The target is a DUF2116 family Zn-ribbon domain-containing protein from a Bacteroidales bacterium.

Target sequence (residues unprefixed below): METKRHCKRCGERFVGRSDKIFCCDSCRNDYHNYLRRERNKGMNRVNRILSRNREIIRSLLSRSIESIDTRELSMLAFDFGYFTSMDKRILGRTCYHIYEYCYYYSANGEVHFSLKE

Starting antibody Fv (heavy chain H:, light chain L:, each numbered sequentially): VH: QVQLVQSGAEVKKPGSSVKVSCKASGGNFNDYTISWVRQAPGQGLEWMGGIIPRYGKINYAQKFQGRVTITADESTSTAYMELSSLRSEDTAVYYCARTGSVLLILLTGYSWGFDIWGQGTTVTVSS VL: QSALTQPASVSASPGQSITISCTGTSSDIRRFKIVSWYQQHPGKAPKLLIFDNKKRPSGVSHRFSGSKSGNTASLTISGLQAEDEADYYCASKLSSYSLVFGTGTKVTVL

In silico complex, binder last:
């Protein structure tokens, strides 16, 4: 007798070999896509923030805007808590990187941007 | 329709101070940069400093650091420039002028240039 | 310290073209990237002619054009008219919140 089992994704009954967990390839793919999304959820959130920060810098530099007050930058939804890396101090300054861009803080509450060489 | 209207002419003695007002009407005041520019008789334009009223963000030209004080009152849409320890070479016409903040320039494509100017305030320093 | 240098005066006949230069010093660590131009008639406040190096505000004649190459910006007035007799100033951003004016140029229409 064939054994009736329930699909792990949709719960529908199906008939198949004892090693089958899903009723069809679509349900199997959906289930594994869900698990992948859950595993990557934190990384994907951070990647969206970094991408937004990167686009803000690109937009400023495309207009020849090389510095901005931190409060104006906040109004553009820049997130100061997220960057890809930071260099040890050079000329007394910490440089923060967002991929190909870097920025540093100045005494007047401004942030200065550049494209890396 | 946007206008900047300045206070009237002043005659001052050396060593005193002058405070010039610049009232905005017909538009938003708080999100623009309001700058002060002077012009001595027969001379060129000289940027003194500016303020963004919403944040109280102030920048001074190095030449005027320590003698100039720029303030703004959001409730009256008025910016002020006070120049202290006046000397005869401070005799000039003082203008206020407006440009977009970085935020406005990026979000709206507003100009970097001073598109709106006050009428000017003549300050004469003589003994 | 840093200044933008302009010729003191330029003159031409009606219908001719003139060009006013605006040059930053080579010893200035700041680069002159964004230049604007202003026209000032006697006793009047300056009027914006050119912003972002070459853009004209609404209502400014196409006879005014701007360009920039390296550390030099230029304002060209074509088809010179009597009303163009004025002082002309360039300005450049030193930072997002500071700027410097040029020395000014008196244009005389002969």

Every structure and binding outcome here is a computational prediction, not an assay result.

## Candidate 1

Q: H:Leu106, in CDR-H3, rests against Ser59, Leu60 and Leu76. What happens to predicted binding with H:leucine 106 to threonine?

A: It gets much weaker, with no reliable pose. Threonine is probably too small and polar for this greasy patch. The starting design remains the template.

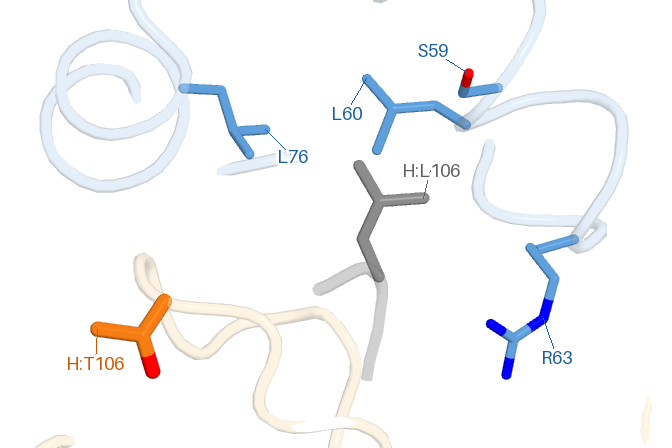
H:Leu106 (old, gray) to threonine (new, orange), overlaid on the template's pose, with the target's Ser59, Leu60, Arg63 and Leu76 in blue. Only one of the repeated predictions is pictured each time, with dashes for its possible hydrogen bonds; the text goes by what most predictions agree on, which may be fewer bonds.

## Candidate 2

Q: H:Tyr55 touches Arg71 and Glu72, and L:Ser96 hydrogen-bonds to Ser67. Would H:tyrosine 55 to phenylalanine plus L:serine 96 to threonine change predicted binding?

A: Yes, it strengthens, and both edits enter the template. Phenylalanine also reaches Met75, while threonine keeps the hydrogen bonds and nestles against Ser67. Either added contact could explain the gain.

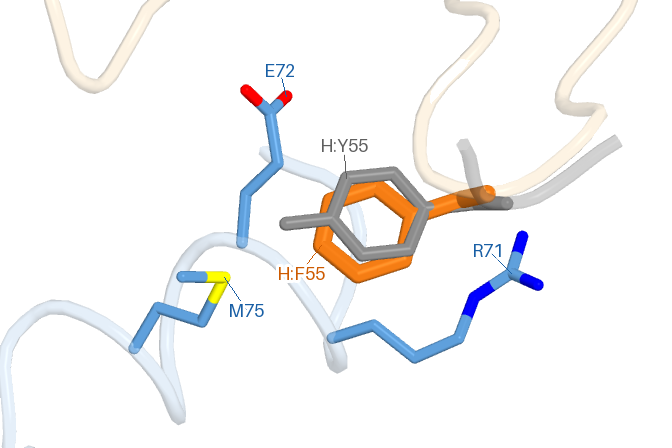
H:Tyr55 to phenylalanine, with Arg71, Glu72 and Met75.

## Candidate 3

Q: H:Trp112 leans on Ile65. Predicted gain, loss or no change from H:tryptophan 112 to aspartate?

A: No change, so the template stays. Aspartate makes no lasting contact and L:Asp52 loses its salt bridge to Arg63, suggesting neither interaction is essential.

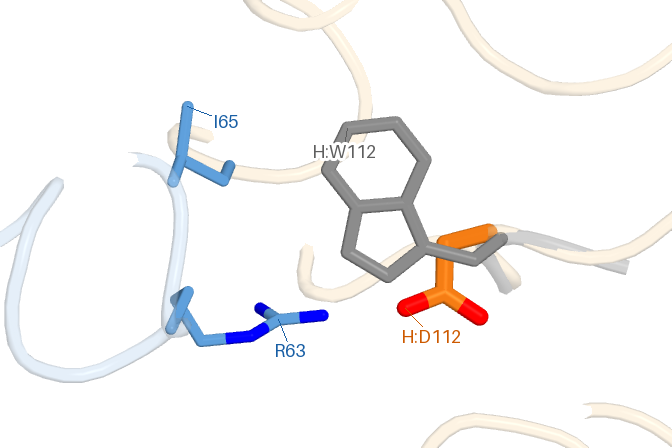
H:Trp112 to aspartate, with Arg63 and Ile65.

## Candidate 4

Q: L:Lys33 salt-bridges Glu66. L:Tyr97 touches Ile68 and Glu110 and hydrogen-bonds to Glu72 and Asp69's backbone. Judge L:lysine 33 to asparagine with L:tyrosine 97 to asparagine: does predicted binding drop?

A: Yes, sharply, leaving no dependable pose. Losing the charge, the ring or both could be responsible.

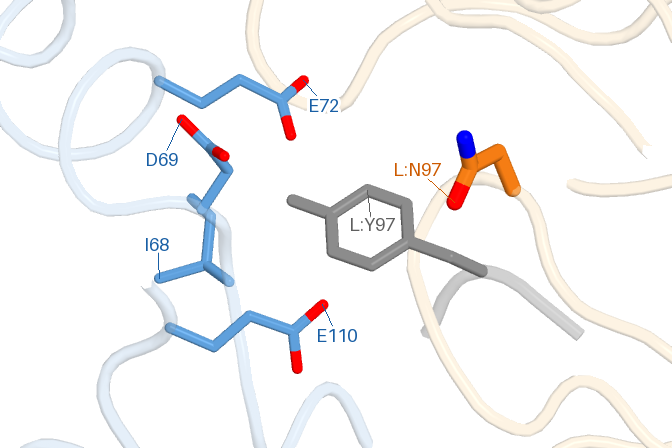
L:Tyr97 to asparagine, with Ile68, Asp69, Glu72 and Glu110.

## Candidate 5

Q: H:Ile52 grazes Glu72, and H:Leu106 covers Ser59, Leu60 and Leu76. If I introduce H:isoleucine 52 to tyrosine and H:leucine 106 to methionine, does predicted binding go down?

A: No, it holds steady, and neither edit is kept. Tyrosine settles against Glu72 and methionine adds Arg63 and Ile65, but polar contacts lost elsewhere may offset them.

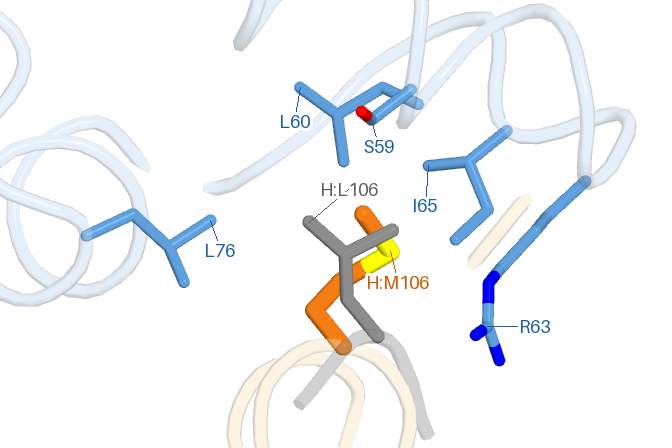
H:Leu106 to methionine, with Ser59, Leu60, Arg63, Ile65 and Leu76.

## Candidate 6

Q: H:Phe55 lies against Arg71, Glu72 and Met75, and H:Ile105's backbone hydrogen-bonds to Arg63. With H:phenylalanine 55 to glutamine and H:isoleucine 105 to aspartate, would predicted binding strengthen?

A: No, it would weaken greatly, with no credible pose. Both edits make hydrophobic side chains polar, plausibly costing packing.

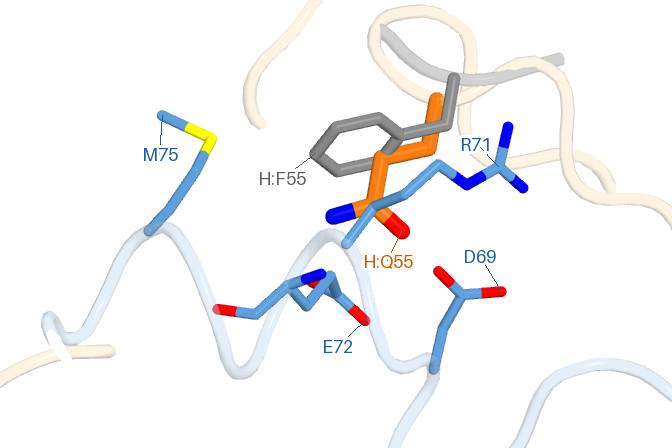
H:Phe55 to glutamine, overlaid on the template's pose, with Asp69, Arg71, Glu72 and Met75.

## Candidate 7

Q: H:Gly100 has no stable target contact, while H:Leu106 meets Ser59, Leu60 and Leu76. What happens to predicted binding with H:glycine 100 to proline and H:leucine 106 to isoleucine?

A: It improves, and both join the template. Isoleucine keeps those partners, and the backbones of H:Leu103 and H:Tyr110 gain hydrogen bonds to Glu72 and Arg63, respectively. Proline stays off the target but may stiffen CDR-H3, though neither edit is tested alone.

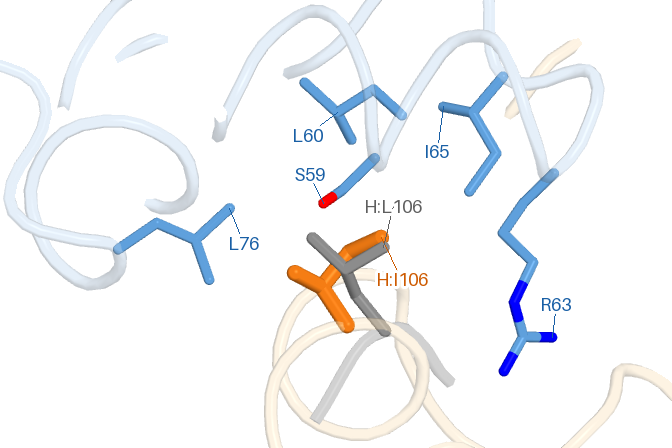
H:Leu106 to isoleucine, with Ser59, Leu60, Arg63, Ile65 and Leu76.

## Candidate 8

Q: H:Phe55 contacts Arg71, Glu72 and Met75, and H:Lys57 salt-bridges Asp69 and Glu110. Would H:phenylalanine 55 to lysine plus H:lysine 57 to asparagine alter predicted binding?

A: Yes, it becomes far weaker, and the pose is uncertain. CDR-H2 gives up its ring and the charge facing two acids, and either could matter.

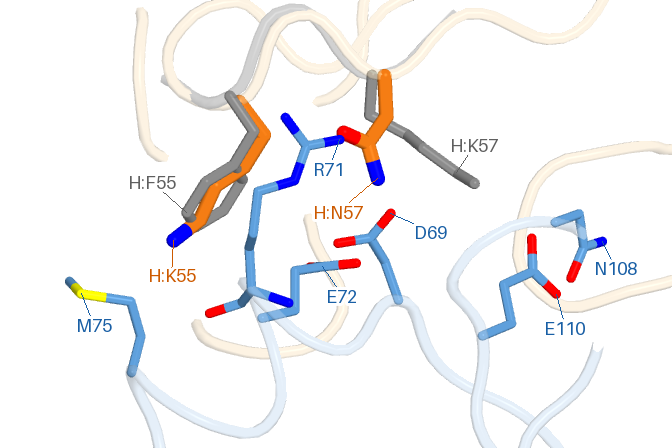
H:Phe55 to lysine and H:Lys57 to asparagine, overlaid on the template's pose, with Asp69, Arg71, Glu72, Met75, Asn108 and Glu110.

## Candidate 9

Q: H:Val102 touches Ile65 and Ile68, and its backbone hydrogen-bonds to Glu72. Predicted gain, loss or no change from H:valine 102 to proline?

A: Gain, and the template adopts it. Proline cannot donate that hydrogen bond, but it presses against all three residues, and H:Ile106 now reaches Ile65. A snugger, more rigid loop likely outweighs the loss.

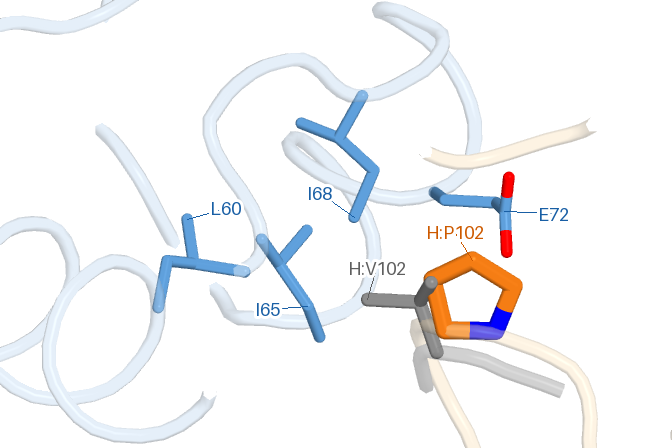
H:Val102 to proline, with Leu60, Ile65, Ile68 and Glu72.

## Candidate 10

Q: H:Gly109 only brushes Arg63. Judge H:glycine 109 to tryptophan: does predicted binding drop?

A: Yes, steeply, and no convincing pose emerges. The bulky double ring may crowd the loop around Arg63.

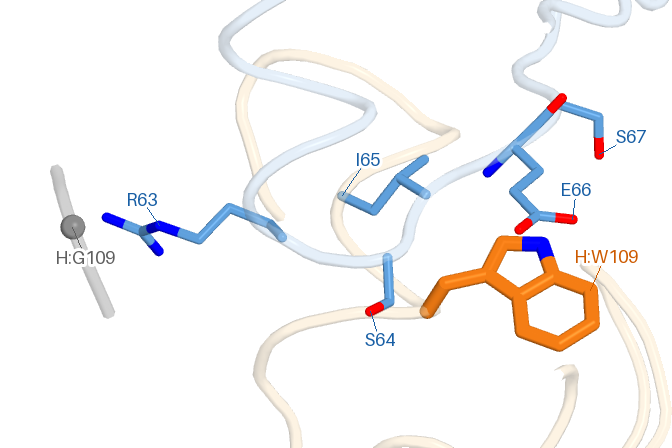
H:Gly109 to tryptophan, overlaid on the template's pose, with Arg63, Ser64, Ile65, Glu66 and Ser67.

## Candidate 11

Q: H:Ile105 rests against Arg63, and L:Tyr97 contacts Ile68, Asp69, Glu72 and Glu110. If I introduce H:isoleucine 105 to valine and L:tyrosine 97 to glutamate, does predicted binding go down?

A: Yes, a long way. Valine hardly reaches Arg63, and glutamate forfeits tyrosine's hydrogen bonds while sitting near Glu110, which probably repels it. Salt bridges to Asp69 and Glu66 also vanish.

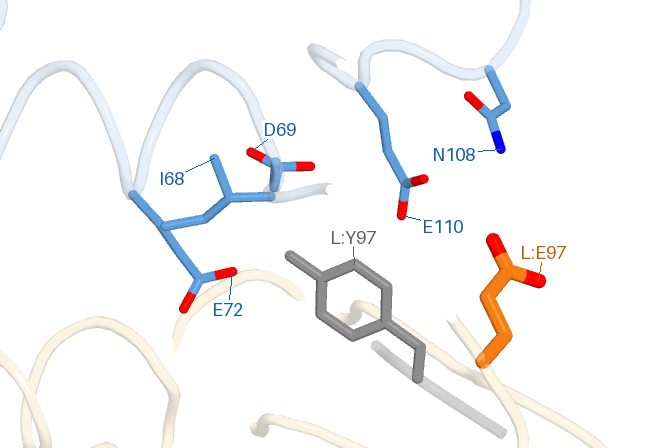
L:Tyr97 to glutamate, with Ile68, Asp69, Glu72, Asn108 and Glu110.

## Candidate 12

Q: H:Phe55 touches Arg71, Glu72 and Met75, while H:Ser101 skims Glu72. With H:phenylalanine 55 to tyrosine and H:serine 101 to asparagine, would predicted binding strengthen?

A: No, it would weaken considerably. Tyrosine keeps the ring's partners and asparagine adds a hydrogen bond to Glu72, so the contacts don't explain the loss.

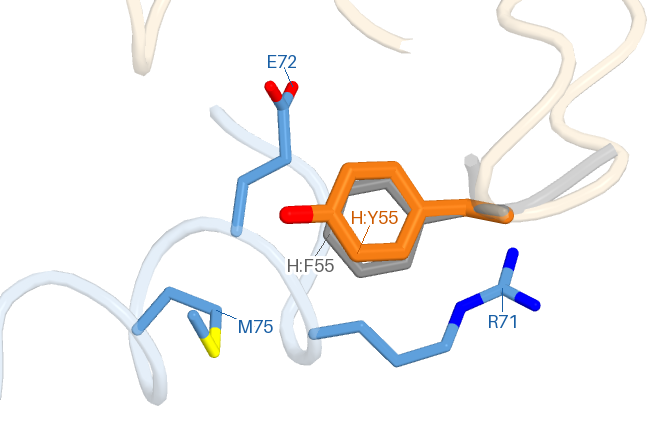
H:Phe55 to tyrosine, with Arg71, Glu72 and Met75.

## Candidate 13

Q: L:Thr96 hydrogen-bonds to Ser67, and L:Tyr97 to Asp69 and Glu72. What happens to predicted binding with L:threonine 96 to tyrosine and L:tyrosine 97 to arginine?

A: It gets far weaker. The new tyrosine lies against Glu110, and arginine merely grazes Asn108 despite the nearby acids. Losing CDR-L3's hydrogen bonds is the likely cause.

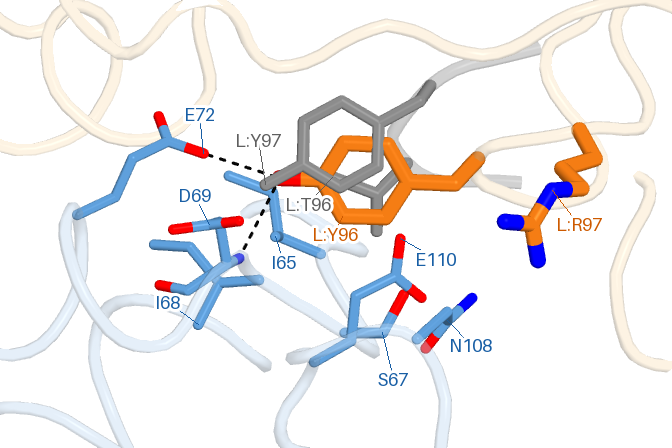
L:Thr96 to tyrosine and L:Tyr97 to arginine, with Ile65, Ser67, Ile68, Asp69, Glu72, Asn108 and Glu110.

## Candidate 14

Q: H:Gly109 sits at the fringe of Arg63. Would H:glycine 109 to glutamate shift predicted binding?

A: No, essentially not, so the template stands. Glutamate forms no salt bridge with Arg63. Being slimmer and more flexible than tryptophan, it may simply stay out of the way.

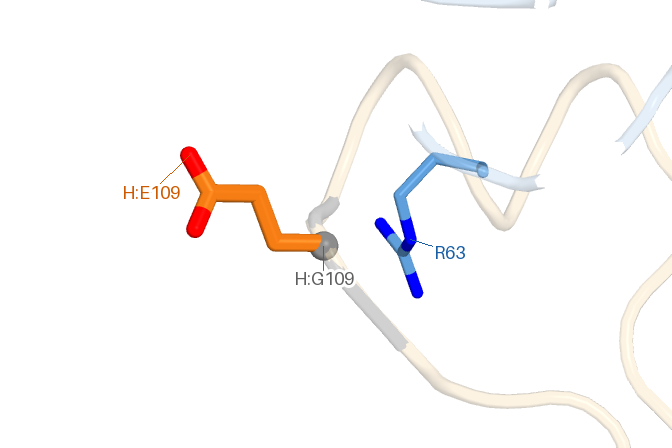
H:Gly109 to glutamate, with Arg63.

## Candidate 15

Q: H:Ile106 contacts Ser59, Leu60, Arg63, Ile65 and Leu76, and H:Leu107 also meets Leu76. Predicted gain, loss or no change from H:isoleucine 106 to phenylalanine with H:leucine 107 to valine?

A: Loss. Phenylalanine reaches Ile56 but leaves Arg63 and Ile65, while valine nearly lets go of Leu76. Both stay hydrophobic, so shape probably matters too.

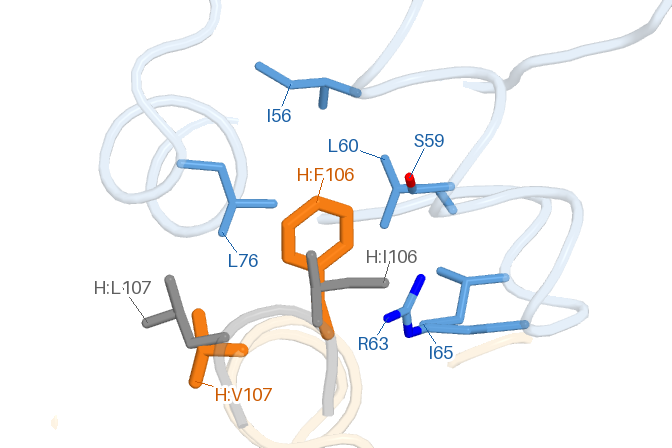
H:Ile106 to phenylalanine and H:Leu107 to valine, with Ile56, Ser59, Leu60, Arg63, Ile65 and Leu76.

## Candidate 16

Q: H:Lys57 pairs with Asp69 and Glu110, and H:Ile106 fills the patch around Leu60, Ile65 and Leu76. Judge H:lysine 57 to valine with H:isoleucine 106 to tryptophan: does predicted binding drop?

A: Yes, heavily. Valine touches Asp69 but cannot form salt bridges, and tryptophan trades Ile65 for Ile56. Lost charge, excess bulk or both may be to blame.

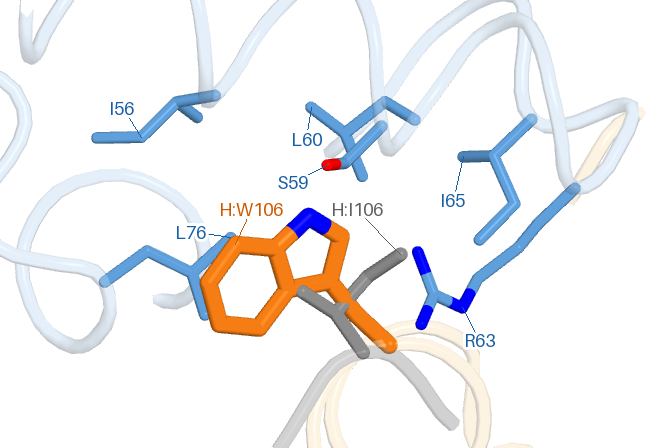
H:Ile106 to tryptophan, with Ile56, Ser59, Leu60, Arg63, Ile65 and Leu76.

## Candidate 17

Q: H:Ser101 lightly touches Glu72, while L:Lys33 meets Ser64 and salt-bridges Glu66. If I introduce H:serine 101 to glutamate and L:lysine 33 to arginine, does predicted binding go down?

A: Yes, drastically. Arginine preserves lysine's contacts, but glutamate lands near Glu72 and several CDR-H3 contacts disappear. Repulsion is a plausible cause, though uncharged asparagine here also accompanies a large loss.

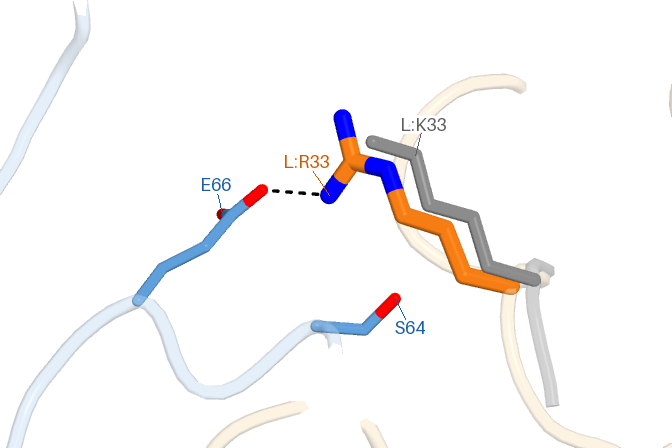
L:Lys33 to arginine, with Ser64 and Glu66.

## What this target wants

The best design is candidate 9, carrying H:Phe55, H:Pro100, H:Pro102, H:Ile106 and L:Thr96. Its predicted binding is far stronger than the start's, with a confidently modelled interface.

Final sequence: VH: QVQLVQSGAEVKKPGSSVKVSCKASGGNFNDYTISWVRQAPGQGLEWMGGIIPRFGKINYAQKFQGRVTITADESTSTAYMELSSLRSEDTAVYYCARTPSPLLIILTGYSWGFDIWGQGTTVTVSS VL: QSALTQPASVSASPGQSITISCTGTSSDIRRFKIVSWYQQHPGKAPKLLIFDNKKRPSGVSHRFSGSKSGNTASLTISGLQAEDEADYYCASKLSTYSLVFGTGTKVTVL

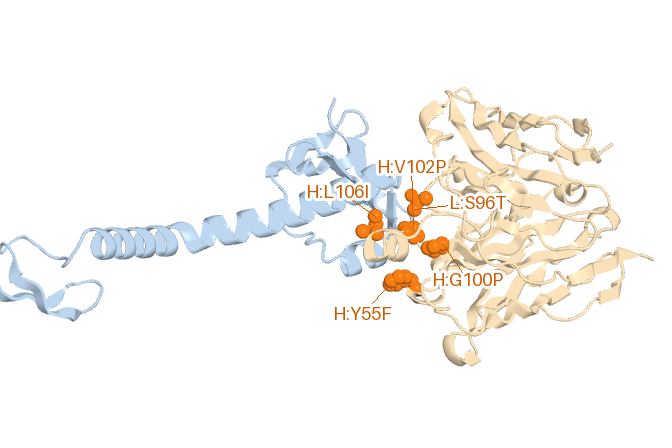
The final complex, target pale blue and binder pale orange, with side chains that differ from the start as orange spheres.

The predictions favor a hydrophobic CDR-H3: proline at H:102 against Ile65 and Ile68, a medium-sized aliphatic side chain at H:106 against Leu60 and Leu76, and leucines at H:103 and H:107 beside Leu76.

Around it, they favor phenylalanine at H:55 near Met75, positive charges at H:57 (for Asp69 and Glu110) and L:33 (for Glu66), threonine at L:96 for Ser67, and tyrosine at L:97 for Asp69 and Glu72. These preferences rest mostly on paired edits and are therefore tentative.

They disfavor threonine at H:106 and tryptophan at H:109. Less certainly, they argue against aromatic rings at H:106, enlarging H:Ser101, and placing acids beside Glu72 or Glu110.